# A two-helix minibinder against the regulator immR

The surface to cover on immR, an HTH-type transcriptional regulator from Bacteroides, is a mixed one: greasy patches broken up by histidines and by charges of both signs, spread over several helices and the loops between them. The binder is a 65-residue minibinder that lays two helices across it, joined by an acidic loop. Every structure and every binding effect described here is computed with a model, and none is measured.

Target sequence: MSEDVILFSRNLMFVRKLIGVTQSGLAEKLGVKPNTISNYEKEVTAPDFKILMKLCKLFCLPADTMLNTLLTHADLENKSEWLLNVRRNFNLNDVDLPPSPAESIAVENGDHLYVKQLLEQLERKDETIMSLNRRIGRLEYEIELLKKGEGG

Starting design: SIAALRRLARRVSRAIRRYGRRYDAAVAADGDDDDDSDDVKRYRRIVQTLIIAYNGVKREIRRAQ

Folding the sequences together gives this model.
Amino acid sequence: MSEDVILFSRNLMFVRKLIGVTQSGLAEKLGVKPNTISNYEKEVTAPDFKILMKLCKLFCLPADTMLNTLLTHADLENKSEWLLNVRRNFNLNDVDLPPSPAESIAVENGDHLYVKQLLEQLERKDETIMSLNRRIGRLEYEIELLKKGEGG
Amino acid sequence: SIAALRRLARRVSRAIRRYGRRYDAAVAADGDDDDDSDDVKRYRRIVQTLIIAYNGVKREIRRAQ
Repeated sequence: MSEDVILFSRNLMFVRKLIGVTQSGLAEKLGVKPNTISNYEKEVTAPDFKILMKLCKLFCLPADTMLNTLLTHADLENKSEWLLNVRRNFNLNDVDLPPSPAESIAVENGDHLYVKQLLEQLERKDETIMSLNRRIGRLEYEIELLKKGEGG
Repeated sequence: SIAALRRLARRVSRAIRRYGRRYDAAVAADGDDDDDSDDVKRYRRIVQTLIIAYNGVKREIRRAQ
């Protein structure tokens, strides 16, 4: 981190992937080839200022942020309606939102009961995943013991 | 109440950080491939939904003030 850090390339990839846009989709919006986006993300080339400003407009982020801030999910939660505005710029429909229109509306409106239920469901799934991972780890250890017995 | 809504917003914010880390780990596991794995797609949906919910709860807090 003490070396010259080009945060633009990392932030470009971070934001693009978070909103669910492909390199080709972004290239189309910028009027460039998809390989150009790949080169920006791999630090092979840097965009000129014209392209940088287009990116900042599409992502609804200041240029200073794209260049100088290591973007995190926490930074983006503090920007009111940022995700909805960015998805609109890319004509992204609600394919990644909850599966029903009623659930989508409840989430967008901050329905207290629904949001609590959502968090509880996620927490229960986490506990199940953790339990399953512990079982898998135990089974893998038991398999390795059986392989040793076979070899011996 | 406003206090209950603020507690809920903090819970959602913590969830965003938790699932955001899992999303980041899934992206790192994919490497340079632009084809998103199922884990990346799943965690992206969770993070996006939580961000939208957070902004909705914050809006309700503003309305209650």

In the starting model, the binder's helix 1 runs past target residues H112, L119, L122 and D126 on one side and H73 and E77 on another. The connecting loop places acidic residues near R16 and K17 of the target. Helix 2 covers L18, L83, V107 and L122, and its R44 and Q48 reach the backbone around K17 and L18.

## 1. L to W at position 8, with S to N at position 13

Both substitutions are in helix 1. L8 packs against the target's H112, V115 and K116, while S13 hydrogen-bonds to E77. Variant L8W with S13N: predicted affinity loss, and a large one. The best design so far stays as it was. W8 keeps all three contacts and adds L119, but N13 hardly meets E77, and the binder's V12 lets go of L119. The indole may be too bulky for this spot, though the pair cannot say which substitution does the harm.

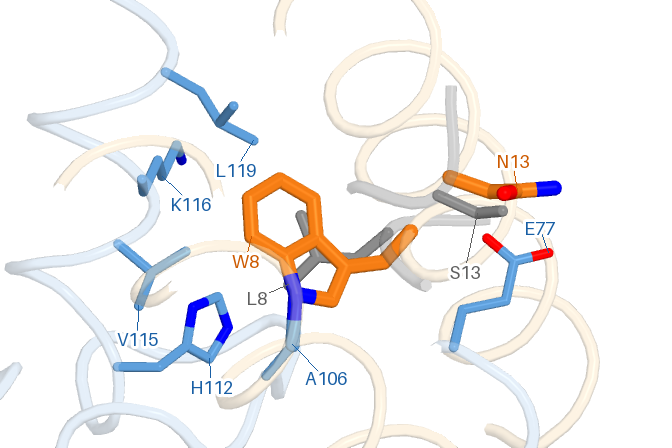
L to W at position 8, with target residues E77, A106, H112, V115, K116 and L119; the old side chain is gray, the new one orange and the target's residues blue. Dashes in these pictures mark polar contacts in a single prediction; the description keeps to bonds found in a majority of the models.

## 2. R to Q at position 11, with V to Y at position 27

R11, in helix 1, packs on the target's L119 and forms a salt bridge with E123. V27, near the end of the same helix, packs on K17. Consider the two together, which are predicted to worsen binding by a wide margin, so this mutant is set aside. Q11 has no charge to offer E123 and only grazes L119. Y27 still covers K17, but the neighboring Y23 loses its contacts with L18. The lost charge pairing is a plausible contributor; its share cannot be separated from that of Y27.

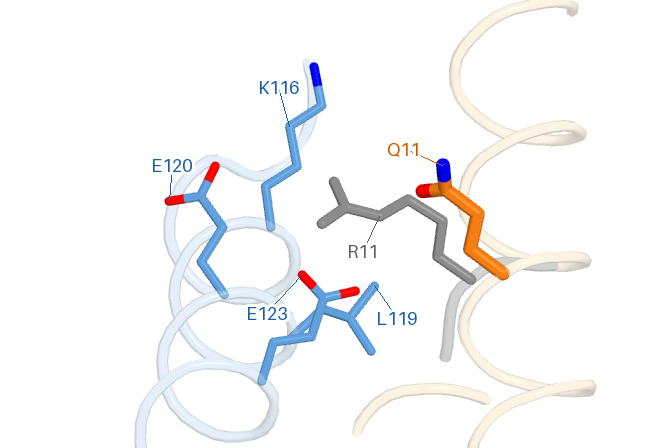
R to Q at position 11, with target residues K116, L119, E120 and E123.

## 3. D to P at position 33, with E to S at position 60

D33 sits in the loop, just grazing the target's K17. E60, late in helix 2, has only marginal contact with N109 and G110. Swapped into the best design so far, the paired change is predicted to boost binding, and it is carried forward. The backbone at P33 now hydrogen-bonds to R16 and K17, the S60 side chain hydrogen-bonds to the backbone of V107, and D34 gains packing on T22. Proline's rigidity may help hold the loop in place, but the two substitutions are not tested apart.

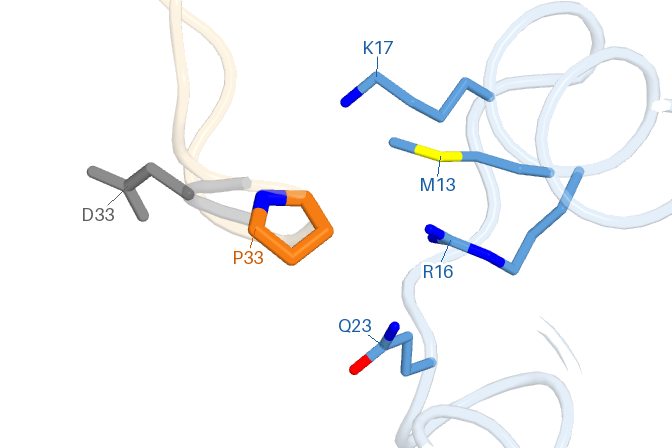
D to P at position 33, with target residues M13, R16, K17 and Q23.

## 4. L to P at position 8

Position 8 comes up again, this time alone. In the best design so far, L8 packs on the target's H112 and V115. The affinity flag for this mutant is predicted flat, and the design is left unchanged. P8 keeps both contacts. Elsewhere, R18 and Y19 lose their links to D126 and A53 leaves V115, while V47 picks up H73. Proline is still nonpolar, which may be enough here, although it usually disturbs a helix and the contacts do not show why that costs so little.

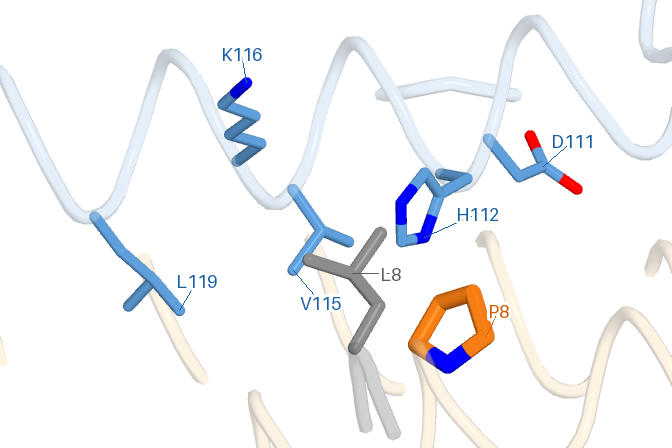
L to P at position 8, with target residues D111, H112, V115, K116 and L119.

## 5. D to Y at position 24

D24, toward the end of helix 1, hydrogen-bonds to the target's H73. Change: D to Y. Effect on the binder's hold on the target: predicted looser. The substitution is not kept. Y24 turns to R10 and F14 of the target, and Y23 gains a hydrogen bond to the backbone of F14. In exchange, both G20 and Y23 lose H73, and D34 loses its salt bridge with R16. The likely reason is that the larger aromatic ring cannot replace the small acidic partner H73 had.

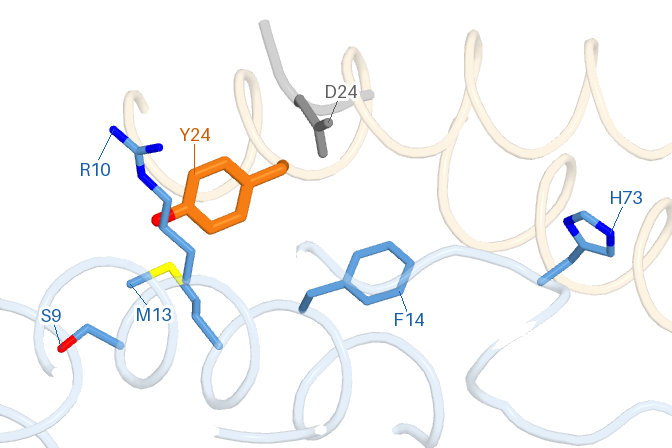
D to Y at position 24, with target residues S9, R10, M13, F14 and H73.

## 6. Y to H at position 23

Y23, next door in helix 1, hydrogen-bonds to the backbone of the target's K17 and L18 and packs on L18 and H73. Variant Y23H: predicted affinity gain. This mutant becomes the best design so far. H23 packs on K17 and L18, with neither the hydrogen bonds nor the H73 contact. On contacts alone this looks like a poorer residue, so they do not explain the gain; the smaller ring may simply fit with less strain.

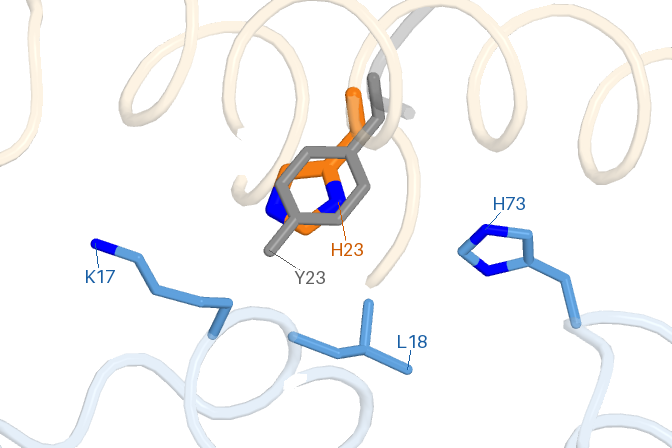
Y to H at position 23, with target residues K17, L18 and H73.

## 7. Y to K at position 19, with R to W at position 45

Y19, in helix 1, packs on the target's L122 and hydrogen-bonds to that residue's backbone and to D126. R45, in helix 2, packs on D96 and hydrogen-bonds to the backbone of D96 and L97. Consider replacing both, which is predicted to worsen binding severely; the design does not change. The model cannot place this mutant reliably, so there are no new contacts to interpret. Lysine could in principle pair with D126, but it lacks tyrosine's aromatic surface for L122. Which substitution matters more is left open.

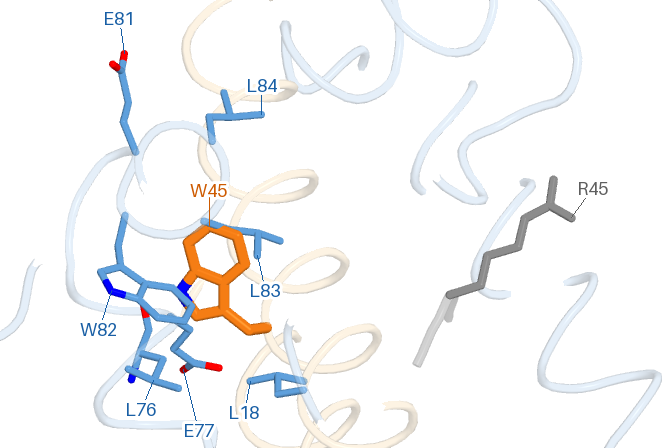
R to W at position 45, laid onto the earlier design's pose, with target residues L18, L76, E77, E81, W82, L83 and L84.

## 8. R to Q at position 45

Here R45 changes by itself, giving up the same contacts with the target's D96 and L97. Swapped into the best design so far, glutamine is predicted not to alter binding, and arginine stays. Q45 makes only slight contact with D96. The arginine's visible bonds therefore seem to add little on balance, perhaps because this contact is exposed to water.

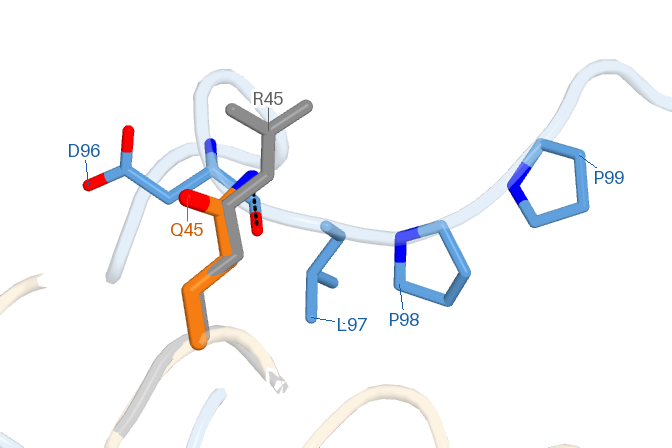
R to Q at position 45, with target residues D96, L97, P98 and P99.

## 9. L to H at position 8

L8 again packs on the target's H112, V115 and K116 before the change. The predicted affinity flag for histidine is down, and leucine is kept. H8 touches the same three residues, but H23 leaves L18, L50 leaves L122 and V57 leaves V115. New contacts from R45 and Q48 to L97, and from I51 to S80, do not make up the difference. Histidine is more polar than leucine, which probably suits this greasy contact less well.

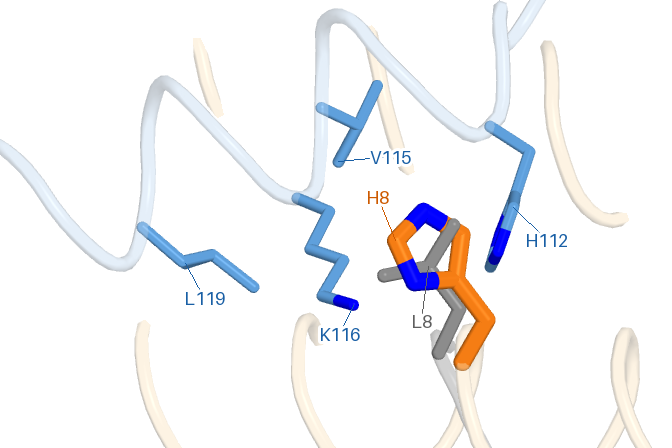
L to H at position 8, with target residues H112, V115, K116 and L119.

## 10. R to L at position 11, with N to E at position 55

R11 packs on the target's L119 and holds its salt bridge with E123. N55, in helix 2, lies loosely near E77, K79, S80 and E81. Change: both at once. Effect on the binder's hold on the target: predicted neither tighter nor looser, so nothing is carried forward. L11 scarcely meets L119 and E55 scarcely meets S80. T49 and I52 lose V107, while D34 gains a hydrogen bond to the backbone of S24. The E123 salt bridge appears dispensable in this setting, though a benefit from E55 could be masking its loss.

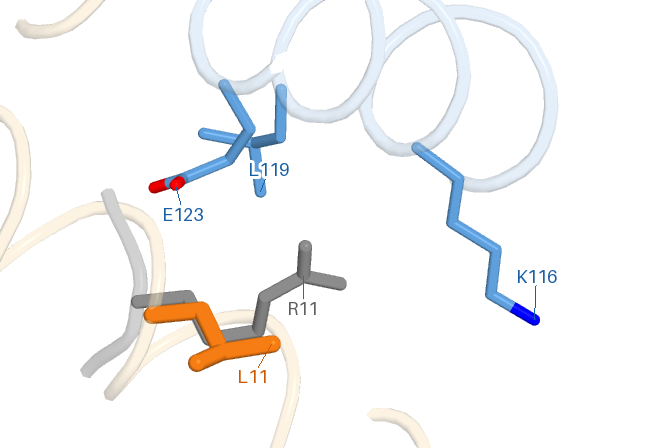
R to L at position 11, with target residues K116, L119 and E123.

## 11. I to R at position 16

I16, in the middle of helix 1, packs on the target's H73 and E77. Variant I16R: predicted affinity loss, again large. Isoleucine stays. No reliable pose emerges for the mutant, so its contacts cannot be read. An arginine could be drawn to E77, yet a long charged chain is probably a poor replacement for a compact greasy one in a packed position.

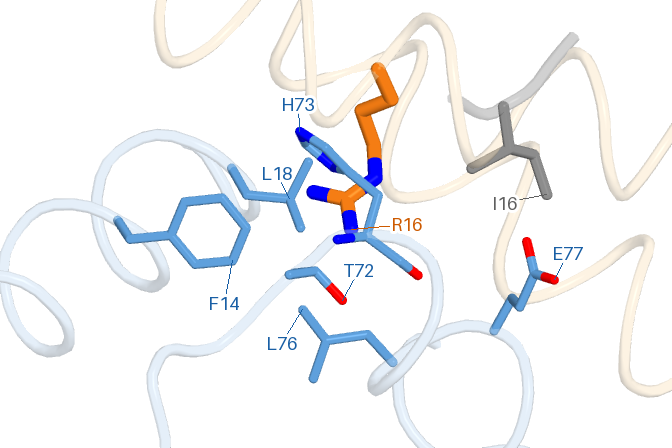
I to R at position 16, laid onto the earlier design's pose, with target residues F14, L18, T72, H73, L76 and E77.

## 12. Q to W at position 48

Q48, in helix 2, hydrogen-bonds to the backbone of the target's L18 and I19 and to R87, and packs on L83. Consider tryptophan here, which is predicted to worsen binding by a large margin; glutamine remains. W48 keeps the bond to L18 and packs on L18 and L83, but loses I19 and R87. Nearby, D34 gives up R16 and V47 gives up L18. The probable reason is size: the bulky ring seems to displace its neighbors.

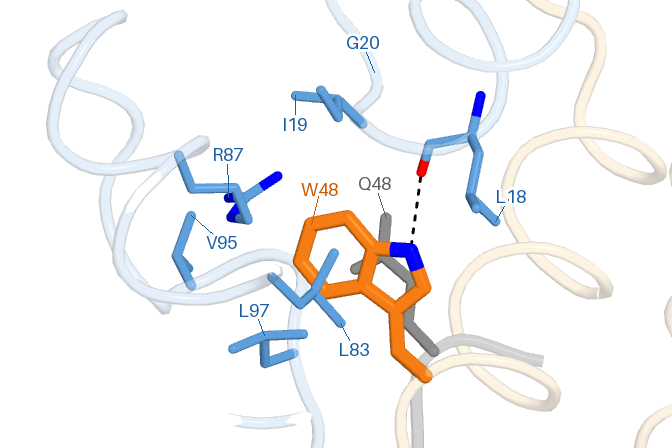
Q to W at position 48, with target residues L18, I19, G20, L83, R87, V95 and L97.

## 13. S to Y at position 13, with Y to R at position 19

Both positions are in helix 1: S13 hydrogen-bonds to the target's E77, and Y19 holds L122 and D126 as before. Swapped into the best design so far, this pair is predicted to impair binding badly, and it is dropped. The pose is again unreliable, so contacts offer no explanation. Arginine, like lysine, has a charge that could suit D126 but no aromatic ring, while Y13 adds bulk where serine was small. The two effects cannot be told apart.

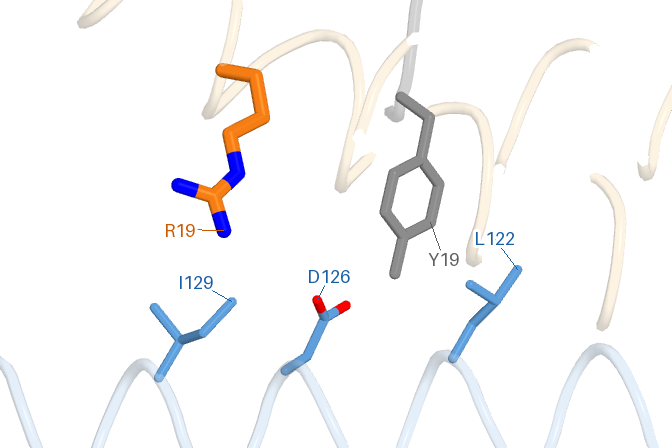
Y to R at position 19, laid onto the earlier design's pose, with target residues L122, D126 and I129.

## 14. I to V at position 46

I46, in helix 2, packs on the target's L122. The affinity flag for valine is predicted flat, and isoleucine is retained. V46 still packs on L122, and the one other loss is V57's contact with G110. The two side chains are both greasy and similar in shape, which likely accounts for the small effect.

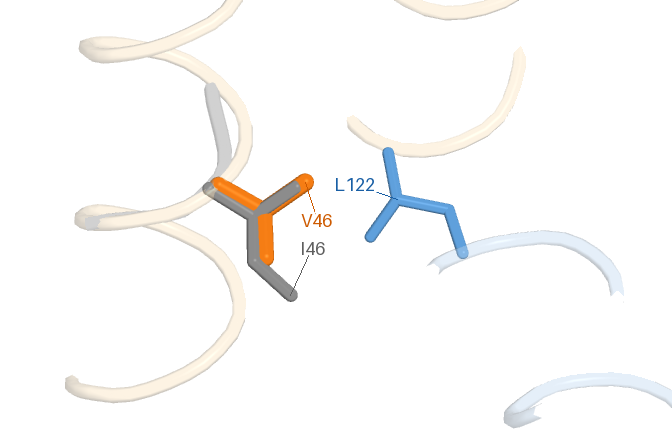
I to V at position 46, with target residue L122.

## 15. I to L at position 51

I51, also in helix 2, packs on the target's L83. Change: I to L. Effect on the binder's hold on the target: predicted neither tighter nor looser, and the design stands. L51 moves to L76 and E77. I16 loses E77, Q48 loses the backbone of I19, and V57 loses G110. An equally greasy side chain of the same size probably finds a comparable resting place.

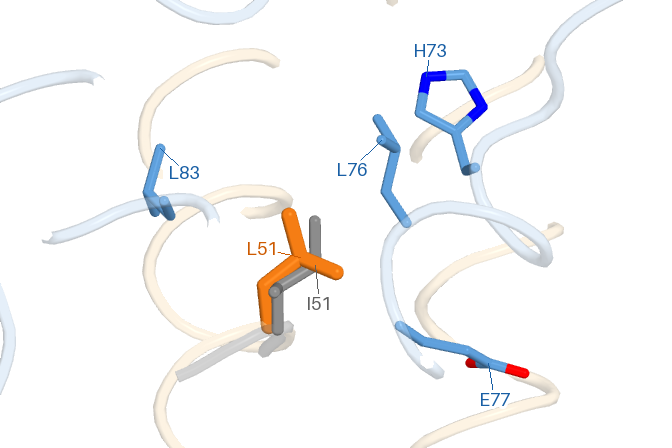
I to L at position 51, with target residues H73, L76, E77 and L83.

## 16. T to K at position 49

T49, in helix 2, packs on the target's V107. Variant T49K: predicted affinity parity, so threonine stays. K49 leaves V107 for faint contact with Y114 and L118. Around it, L50 gains L118 and Q48 gains L97, while I52 loses E108. Lysine's flexible chain may settle without crowding the interface.

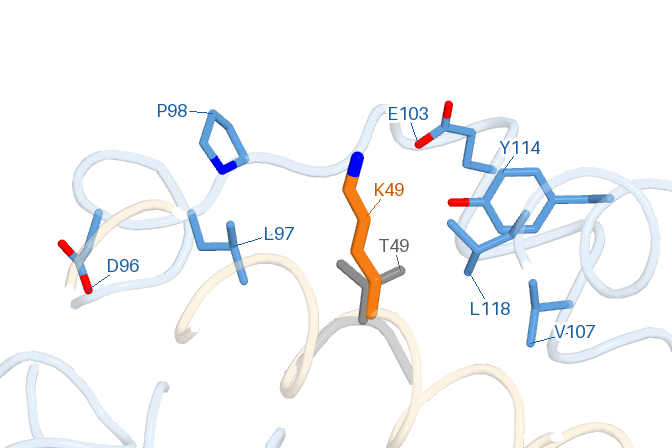
T to K at position 49, with target residues D96, L97, P98, E103, V107, Y114 and L118.

## The overall best design

The overall best is the mutant from section 6. It differs from the starting design by D to P at position 33, E to S at position 60 and Y to H at position 23, and is predicted to bind far better than the start.

Final design: SIAALRRLARRVSRAIRRYGRRHDAAVAADGDPDDDSDDVKRYRRIVQTLIIAYNGVKRSIRRAQ

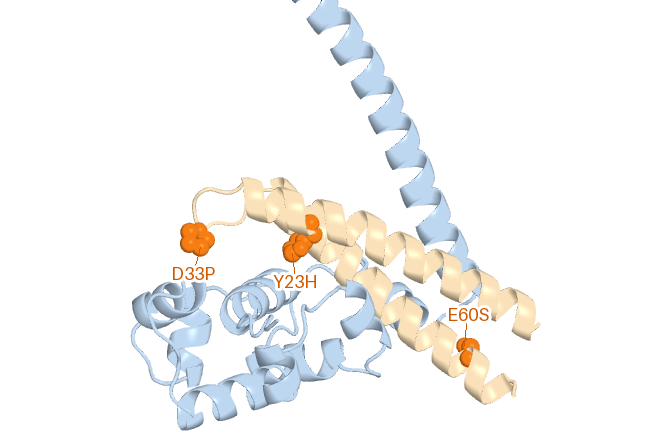
The whole final complex, with the target in pale blue, the binder in pale orange and the side chains that differ from the start as orange spheres.

## What this target wants from a binder

The predictions favor a compact, greasy core in helix 1. Position 16 wants a side chain like isoleucine against the target's H73 and E77, and arginine there is costly. Position 8 accepts leucine or proline beside H112 and V115, but not histidine; tryptophan is doubtful, having been tried only alongside another change. Y19 is best left alone at L122 and D126, since both pairs that replace it with a basic residue fare very badly, though neither isolates it.

Near K17 and H73, the predictions favor histidine over tyrosine at position 23 and a small acid at position 24. Proline at 33 and serine at 60 are worth keeping together, since their separate effects are unknown.

In helix 2, position 48 wants glutamine, which is polar and modest in size, and not tryptophan. Positions 46 and 51 need a greasy side chain but are relaxed about which one. Positions 45 and 49 tolerate a change of charge, which leaves them free for other needs. Position 11 is unsettled: its salt bridge with E123 is lost in one neutral pair and one very poor one.

Above all, avoid forcing bulk or charge into packed positions, and do not judge a substitution by its contacts alone: Y to H at position 23 loses several and is still predicted to help.